Side-chain swaps in an antibody Fv against a Nocardia DUF2277 domain-containing protein

Target sequence, possibly a single domain of the protein: MSSNITLLRGLEPAPTEQEIYAAALQYVRTVGGVSGLSSTTKAAVDKAVNAIAAATTQLLADLPDVRVAPATTEPPPPRDRAVAEAE

Starting Fv: VH: EVQLVESGGGLIQPGGSLRLSCAASGLTVSRFSMSWVRQAPGKGLEWVSVLSSSGSAYYAGSVKGRFTISRDNSKNTLYLQMNSLRAEDTAVYYCARQMFSNEFDVWGQGTTVTVSS VL: DIQMTQSPSSLSASVGDRVTITCRASQSVSYKVNWYQQKPGKAPKLLIYAADILQSGVPSRFSGSGSGTDFTLTISSLQPEDFATYYCQQGYDSPDLTFGPGTKVDIK

This is the structural model for those sequences.
């Protein structure tokens, strides 16, 4: 199972709403410990995912354009994620 | 900076046709759900149509069969083809980006369509 | 379609007043109500989404609350620039999104 939490800044083509949503969903499921959705947790999960996806969309719009040809694709440096990948 | 600019409005007789355009900058129209929302003079807001990033199109009942939403990805532009226009279609037409809670977070300034004999 | 109503249809208030606008859905829309401000001759501006989340760049005097059928927009201390019409909108019944009829706020 591949990680949906990945570098989105500077992608060509630009990230889709589906890619942003998938990252937000993986984050919420991982942090919240929610593997299945009951009717009582569905609304809370949906709201959190949608809010994080919206904030991520705004973050990517607010960050400086990293498309600097031919110098670099400007991904964030690899981080130390000893426990971060859930796949 | 994200911007939406509508154009193509005008005065048209009932039964006529117009095509509205919405040119986007700072966002890619094919990556988001994009909507048309209209406002009749002195009235409230009414959702008209949405084109999802996957290309699925949906319409309000009042315009279904007469209006067609589309996009041209090479021009980063959303369109609304309006056929068989009626007096009740008279409004300012806004394009807007539709986000994950179905909120409209970015709006153009609108283009005016007047349908009058 | 889900009908949205707003109360009051109009109001007048003084600078510094706490202003409350209510919105009611004809059936439950969960948390999915959004609020917009529209000034004359301008496009609507998103204030609040998902009932209570403040849009980036919107002053903190604006807040939202509610769930199910009853929702409230509050302006904690009305400012002269808050003269506008305010609309609620349900985002639950996609694609058939509907707006309330609006509440006009006049400052006196």
């Amino acid at each position: 199972m591949s990680s949906n939490i990945t570098l989105l800044r500077g992608l060509e083509p630009a990230p889709t709403e589906q890619e942003i949503y998938a990252a937000a969903l993986q984050y919420v499921r991982t942090v919240g410990g929610v593997s299945g959705l009951s009717s009582t947790t569905k609304a809370a999960v949906d709201k959190a995912v949608n809010a994080i996806a919206a904030a991520t969309t705004q973050l990517l719009a607010d960050l400086p354009d990293v498309r600097v040809a031919p110098a670099t694709t400007e991904p964030p440096p690899p981080r130390d994620r000893a426990v971060a990948e859930a796949e | 900076e994200v911007q939406l600019v509508e154009s193509g409005g005008g005065l048209i007789q009932p039964g006529g046709s117009l095509r509205l355009s919405c040119a986007a900058s700072g966002l890619t129209v094919s990556r988001f759900s994009m909507s048309w929302v209209r406002q009749a003079p002195g009235k409230g807001l009414e959702w008209v149509s949405v084109l999802s990033s996957s290309g699925s199109a949906y319409y309000a009942g009042s315009v279904k069969g007469r209006f067609t939403i589309s996009r041209d990805n090479s021009k980063n532009t959303l369109y609304l083809q309006m056929n068989s226009l009626r007096a009740e279609d008279t409004a300012v037409y806004y394009c807007a980006r539709q986000m994950f809670s179905n909120e409209f977070d970015v709006w153009g300034q609108g283009t005016t369509v007047t349908v009058s004999s | 379609d889900i009908q949205m109503t707003q109360s009051p249809s109009s109001l007048s208030a003084s600078v510094g007043d706490r202003v409350t606008i209510t919105c009611r859905a004809s059936q439950s829309v969960s948390y999915k109500v959004n609020w917009y401000q529209q000034k004359p001759g301008k496009a609507p501006k998103l204030l609040i989404y998902a009932a209570d989340i403040l849009q980036s760049g919107v002053p903190s005097r604006f807040s939202g609350s509610g769930s199910g059928t009853d929702f409230t927009l509050t302006i904690s201390s009305l400012q002269p620039e808050d003269f506008a019409t305010y609309y609620c909108q349900q985002g639950y019944d996609s694609p058939d999104l509907t707006f309330g009829p609006g509440t006009k706020v006049d400052i006196k």

The site lay mainly on two helical stretches of the target, one including E17, Q18, I20 and Y21 and the other running from A43 to T57, together with loop residues A14 to T16. Antibody residues are prefixed H: or L: for the heavy or light chain and numbered sequentially along each chain, while target residues have no prefix.

At the start, CDR-H1 and CDR-H2 gathered around E17, H:F100 of CDR-H3 packed against both helical stretches, and the light chain faced D46, K47 and N50. Each variant was made from, and compared with, the best design so far, called the baseline. All structures and effects here were computed, and none was confirmed by experiment.

Variant 1 was L:K32→Y in CDR-L1, where the lysine only grazed N50. The modelled interaction got weaker, and the baseline stood. No reliable pose emerged, and so faint an original contact did little to explain the loss.

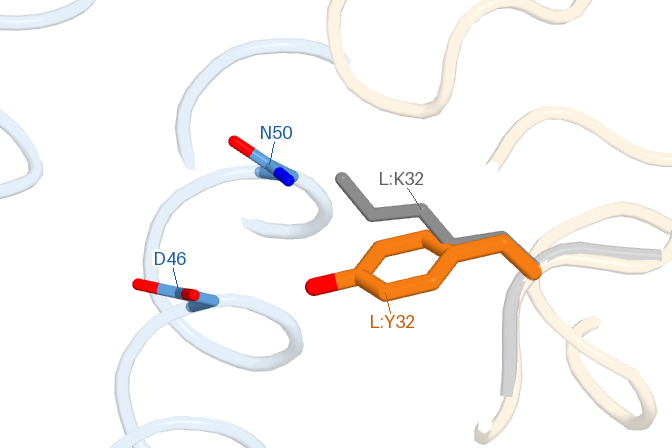
L:K32→Y overlaid on the baseline pose near D46 and N50, with the old side chain in gray, the new one in orange and target residues in blue. Dashes in these pictures mark polar contacts in a single prediction; only those that persist from model to model count as bonds in the text.

Variant 2, H:A57→T/H:Y58→N, changed neighbouring CDR-H2 residues that had no steady contact with the target. The modelled interaction got stronger, and the pair entered the baseline. Neither new residue made a steady contact either, so the gain had no visible explanation at the interface.

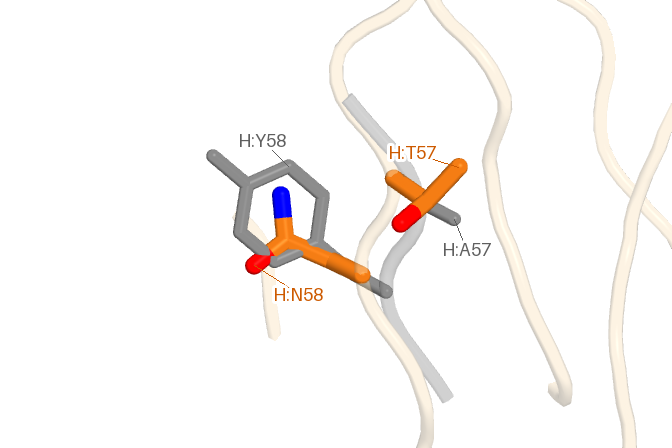
H:A57→T/H:Y58→N, with no target residue near enough to be drawn.

In variant 3, H:S33→E replaced a CDR-H1 serine that hydrogen-bonded to E17 through both backbone and side chain. This weakened the modelled interaction and was dropped. The backbone bond survived, but the glutamate put a negative charge beside E17, and H:S53 lost its side-chain bond and packing there. Trading a hydroxyl donor for a repelling carboxylate was the likely cost.

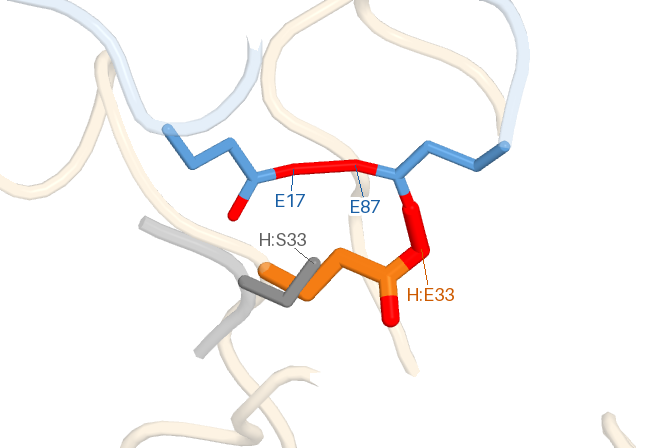
H:S33→E with target residues E17 and E87.

Variant 4 was L:Y31→F. This CDR-L1 tyrosine packed on A43, D46 and K47 and hydrogen-bonded to N50 and the K47 backbone. The swap made the modelled interaction stronger and was carried forward. Phenylalanine kept the packing without those bonds, while H:S101 gained a hydrogen bond to N50 and L:A50 stopped packing on K47. The ring was probably the useful part, and a hydroxyl at an interface may not repay the cost of shedding its water.

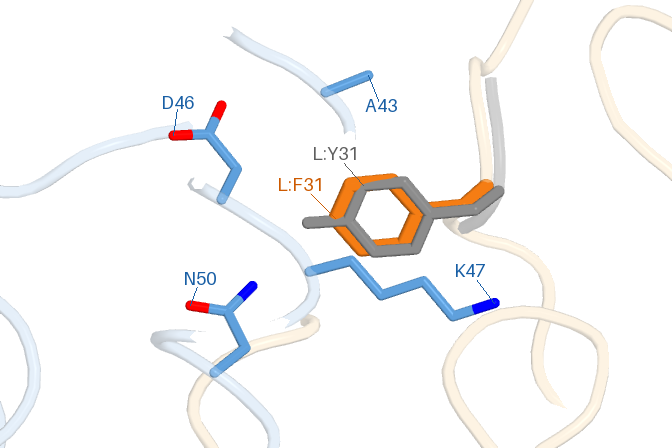
L:Y31→F with A43, D46, K47 and N50.

Variant 5, H:F32→Y/L:F31→Y, added a hydroxyl to the CDR-H1 ring resting on T57 and restored one to the ring on A43, D46 and K47. The modelled interaction became much weaker, so both phenylalanines stayed. H:Y32 packed on E17 and T57, L:Y31 hydrogen-bonded to D46 and N50, and L:K32 formed a salt bridge with D46. Meanwhile H:R31 shifted along the target loop, and the H:S53 backbone lost a bond to E17. Undoing the previous gain probably accounted for part of the drop, and the disturbance near E17 may have added to it.

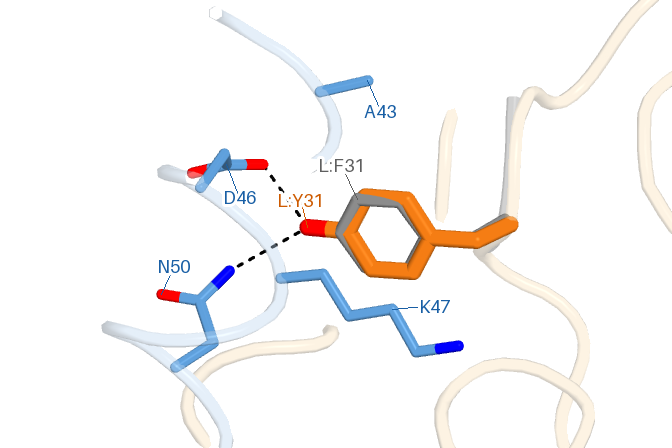
L:F31→Y with A43, D46, K47 and N50.

Variant 6 combined L:Y49→Q/L:D52→K. The framework tyrosine lightly touched A51 and A54, and the CDR-L2 aspartate formed a salt bridge with K47. A much weaker modelled interaction ruled the pair out. The complex could not be placed with confidence. Facing K47 with another lysine was a plausible cause, although the loss of the tyrosine was not tested separately.

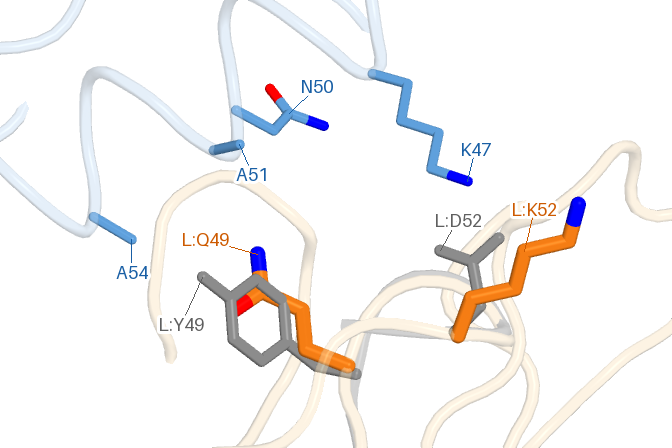
L:Y49→Q/L:D52→K overlaid on the baseline pose, with K47, N50, A51 and A54.

Variant 7, H:S101→N, altered the CDR-H3 serine that hydrogen-bonded to N50. Here the modelled interaction weakened sharply, and serine was retained. There was no dependable pose to inspect. Asparagine can also form hydrogen bonds, so its greater size or different geometry may have been the difficulty.

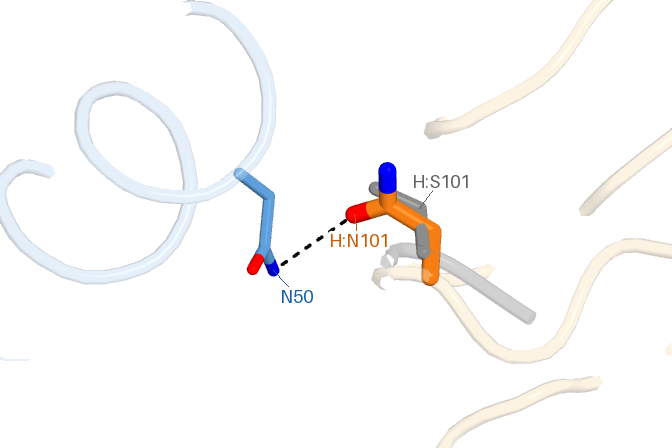
H:S101→N beside N50.

In variant 8, L:F31→R replaced the ring that packed on A43, D46 and K47. The modelled interaction got far weaker, leaving the baseline as it was. No convincing pose was found. Arginine might in principle have paired with D46, but it removed the aromatic surface and brought positive charge toward K47, either of which could have hurt.

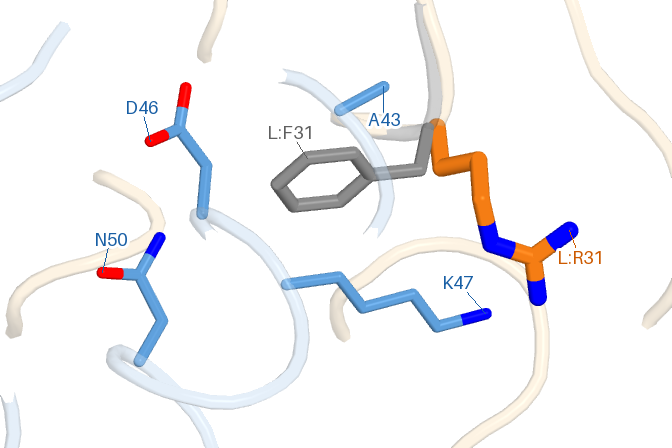
L:F31→R overlaid on the baseline pose, with A43, D46, K47 and N50.

Variant 9 was H:F100→W/L:Y49→A. The phenylalanine packed on E17, Y21, N50, A53 and A54, with its backbone bonded to N50, while the tyrosine skimmed A51 and A54. Together the swaps left the modelled interaction much weaker and were discarded. The pose was uncertain. Tryptophan may have been too large for the space between the helices, but the shortened L:49 could also have contributed.

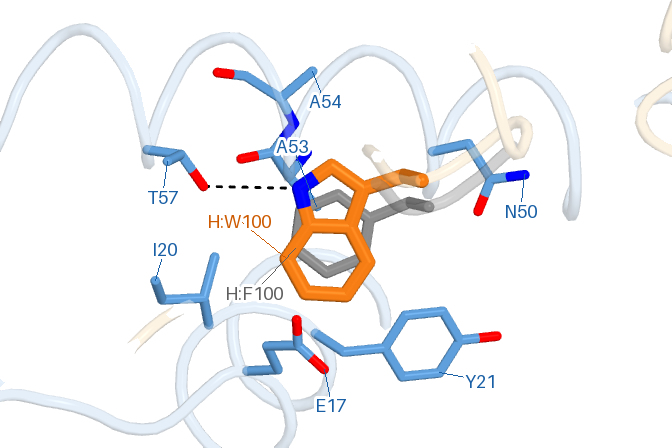
H:F100→W with surrounding residues including E17, I20, Y21, N50, A53 and A54.

Variant 10 paired H:R31→K/L:F31→D. The CDR-H1 arginine packed on A14 and P15, hydrogen-bonded to the P15 backbone and shared a backbone-to-backbone bond with E17. The phenylalanine lay on A43, D46 and K47. The modelled interaction was far weaker, and neither swap was kept. H:K31 held the E17 backbone bond but packed on T16 and lost the bond to P15. L:D31 packed only on K47 and formed a salt bridge with it, as L:K32 did with D46. The bonds from H:S101 to N50 and from the H:S53 backbone to E17 disappeared. The new charge pairs apparently could not make up for the lost packing and hydrogen bonds.

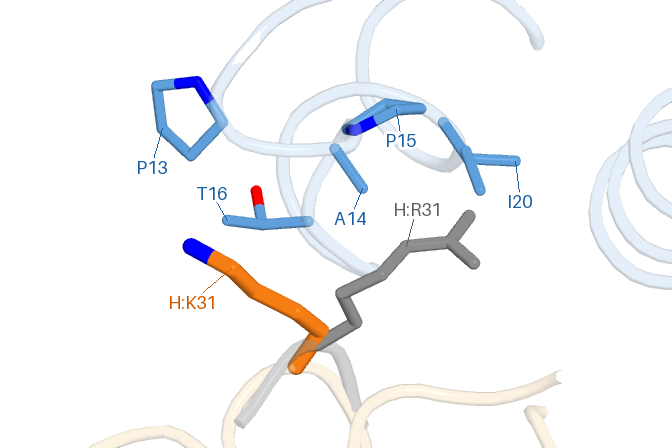
H:R31→K with P13, A14, P15, T16 and I20.

Variant 11, L:K32→E/L:A50→S, changed a lysine that brushed N50 and E87 and a CDR-L2 alanine whose backbone bonded to K47. The modelled interaction fell to a much weaker level, and the baseline held. No trustworthy pose resulted. Glutamate may have been unwelcome near the acidic D46 and E87, though its effect could not be separated from the serine's.

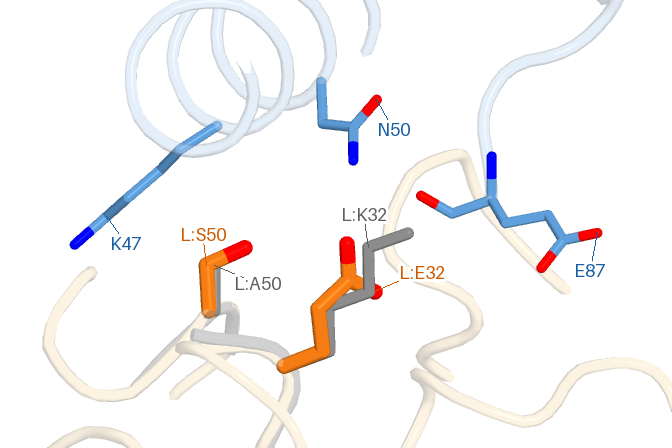
L:K32→E/L:A50→S overlaid on the baseline pose, with K47, N50 and E87.

Variant 12 was H:R31→Y/H:S52→N, replacing the arginine on A14 and P15 and a CDR-H2 serine that just reached E17. It gave a weaker modelled interaction and was set aside. Tyrosine packed on A14 and T16 and kept the backbone bond with E17, but made no bond to P15. Asparagine found no steady contact, and the H:S53 backbone let go of E17. Those missing hydrogen bonds offered a likely explanation.

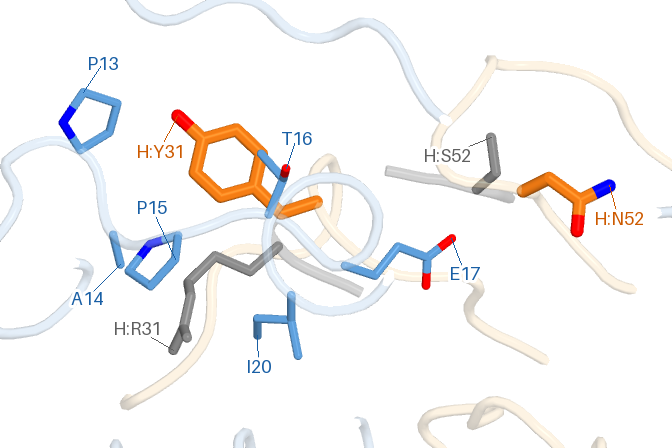
H:R31→Y/H:S52→N with the target stretch from P13 to E17, and I20.

In variant 13, H:S54→D/L:D96→G changed a CDR-H2 serine at the edge of Q18 and a CDR-L3 aspartate with no steady target contact. The modelled interaction grew stronger, and this became the baseline. H:D54 still only brushed Q18 and L:G96 had no steady contact, although L:Y49 now packed on A54. An indirect adjustment of the fit was possible, but the contacts gave neither swap the credit.

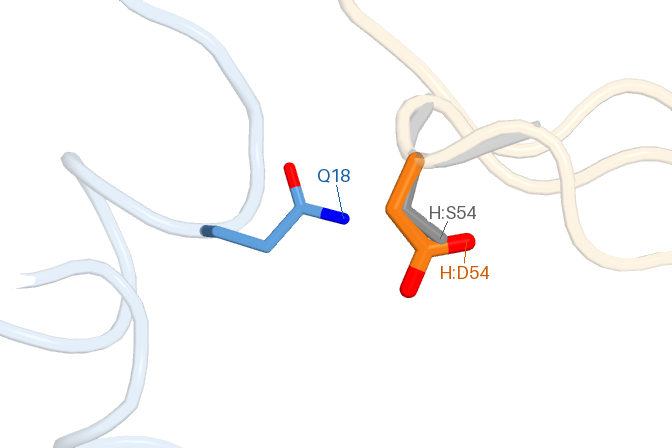
H:S54→D beside Q18.

Variant 14, H:R31→N/H:S33→Y, replaced both the arginine that held the target loop and the serine bonded to E17. The modelled interaction came out much weaker, and the pair was rejected. Its pose could not be resolved reliably. Tyrosine may have crowded E17, while asparagine may have been too short to reproduce the arginine's loop contacts.

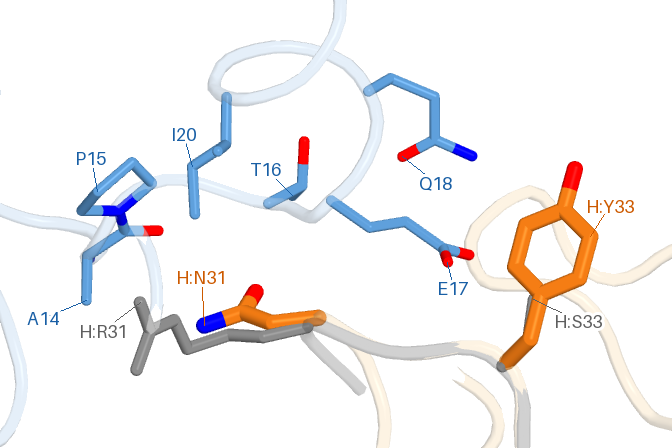
H:R31→N/H:S33→Y overlaid on the baseline pose, with A14 to Q18 and I20.

Variant 15 was H:D54→Y/L:S30→T, at residues in slight contact with Q18 and A43 respectively. With these the modelled interaction got weaker, so the baseline remained. Tyrosine packed on Q18, threonine had no steady contact, and the H:S53 backbone bond to E17 was lost. The added packing may have come at the price of the neighbouring serine's position.

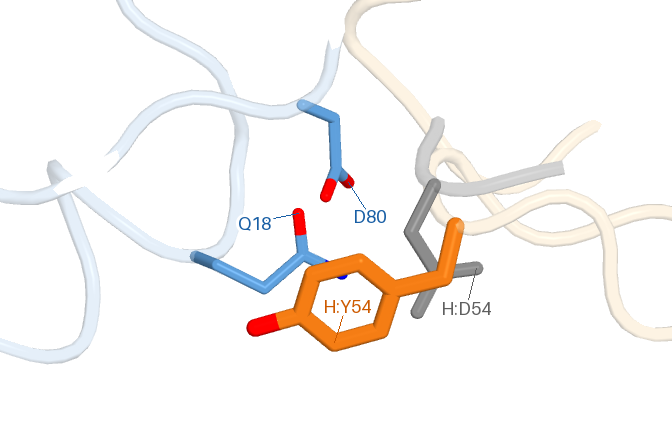
H:D54→Y with Q18 and D80.

Variant 16, H:R31→N/H:S53→Q, changed the arginine on A14 and P15 along with the CDR-H2 serine that packed on E17, bonded to it through backbone and side chain, and also bonded to Q18. The result was a far weaker modelled interaction, and it was not adopted. The pose shifted. Asparagine packed on T16 and kept the E17 backbone bond but lost the bond to P15. Glutamine packed on E17 and Q18 yet bonded only to Q18, suggesting that the longer side chain could not copy the serine's close hold on E17.

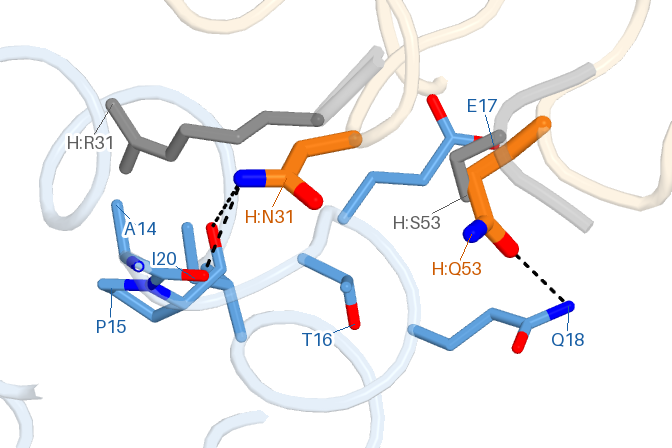
H:R31→N/H:S53→Q with A14 to Q18 and I20.

Variant 17, H:S53→G/L:S30→I, removed the hydroxyl bonded to E17 and Q18 and enlarged the serine that grazed A43. The modelled interaction weakened greatly, and the baseline was kept. Glycine retained only the backbone bond to E17, isoleucine still hardly reached A43, and H:R31 gained packing on T16. The lost hydroxyl seemed the likelier cause, though the swaps were not separated.

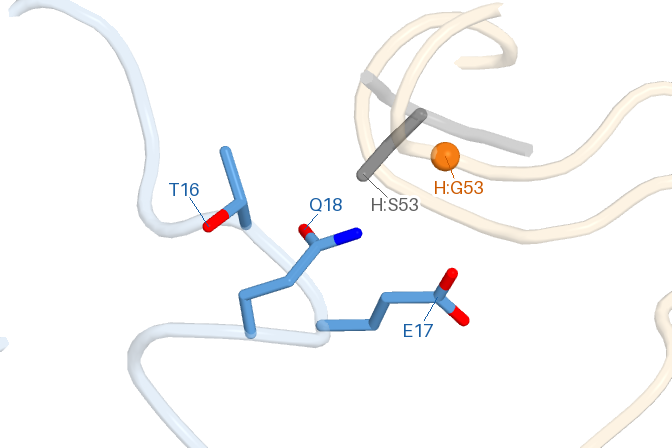
H:S53→G with T16, E17 and Q18.

The best design overall was variant 13, carrying H:S54→D/H:A57→T/H:Y58→N/L:Y31→F/L:D96→G. Its modelled interaction was much stronger than that of the starting Fv, and its interface was predicted with moderate confidence.

Final Fv: VH: EVQLVESGGGLIQPGGSLRLSCAASGLTVSRFSMSWVRQAPGKGLEWVSVLSSDGSTNYAGSVKGRFTISRDNSKNTLYLQMNSLRAEDTAVYYCARQMFSNEFDVWGQGTTVTVSS VL: DIQMTQSPSSLSASVGDRVTITCRASQSVSFKVNWYQQKPGKAPKLLIYAADILQSGVPSRFSGSGSGTDFTLTISSLQPEDFATYYCQQGYDSPGLTFGPGTKVDIK

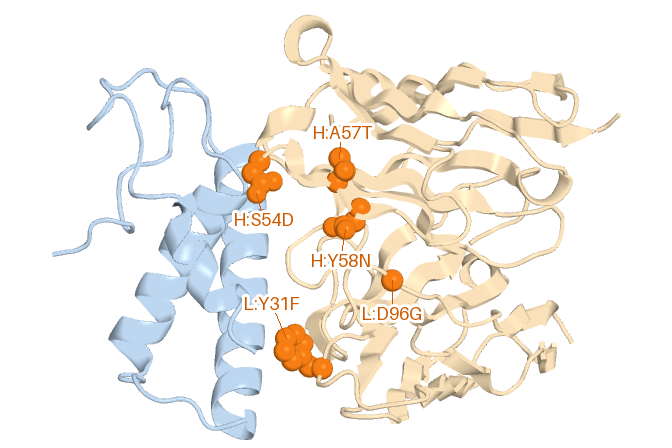
The whole final complex, with the target in pale blue, the Fv in pale orange and side chains that differ from the start as orange spheres.

For this target, the predictions favored small hydroxyl side chains at the polar anchors: H:S33 and H:S53 around E17 and Q18, and H:S101 at N50. They favored phenylalanine at H:100 between the helices, at H:32 on T57 and at L:31 on A43, D46 and K47, with H:M99 and L:Y49 adding packing on A54. Arginine at H:31 held the A14 and P15 loop, and the acidic L:D52 paired with K47 alongside L:A50 and L:I53. Support for H:R31, H:F32, H:S53, H:F100, L:Y49 and L:D52 came from combined swaps and was less direct. The remaining retained swaps lay at or beyond the rim and helped in pairs, for reasons that stayed unclear.

The predictions argued against like charges facing E17 or K47, larger residues in place of the anchoring serines or H:F100, replacing L:K32 with tyrosine, and trading the L:31 ring for a charged side chain. New salt bridges or peripheral packing were not favored when the hydrogen bonds around E17 suffered.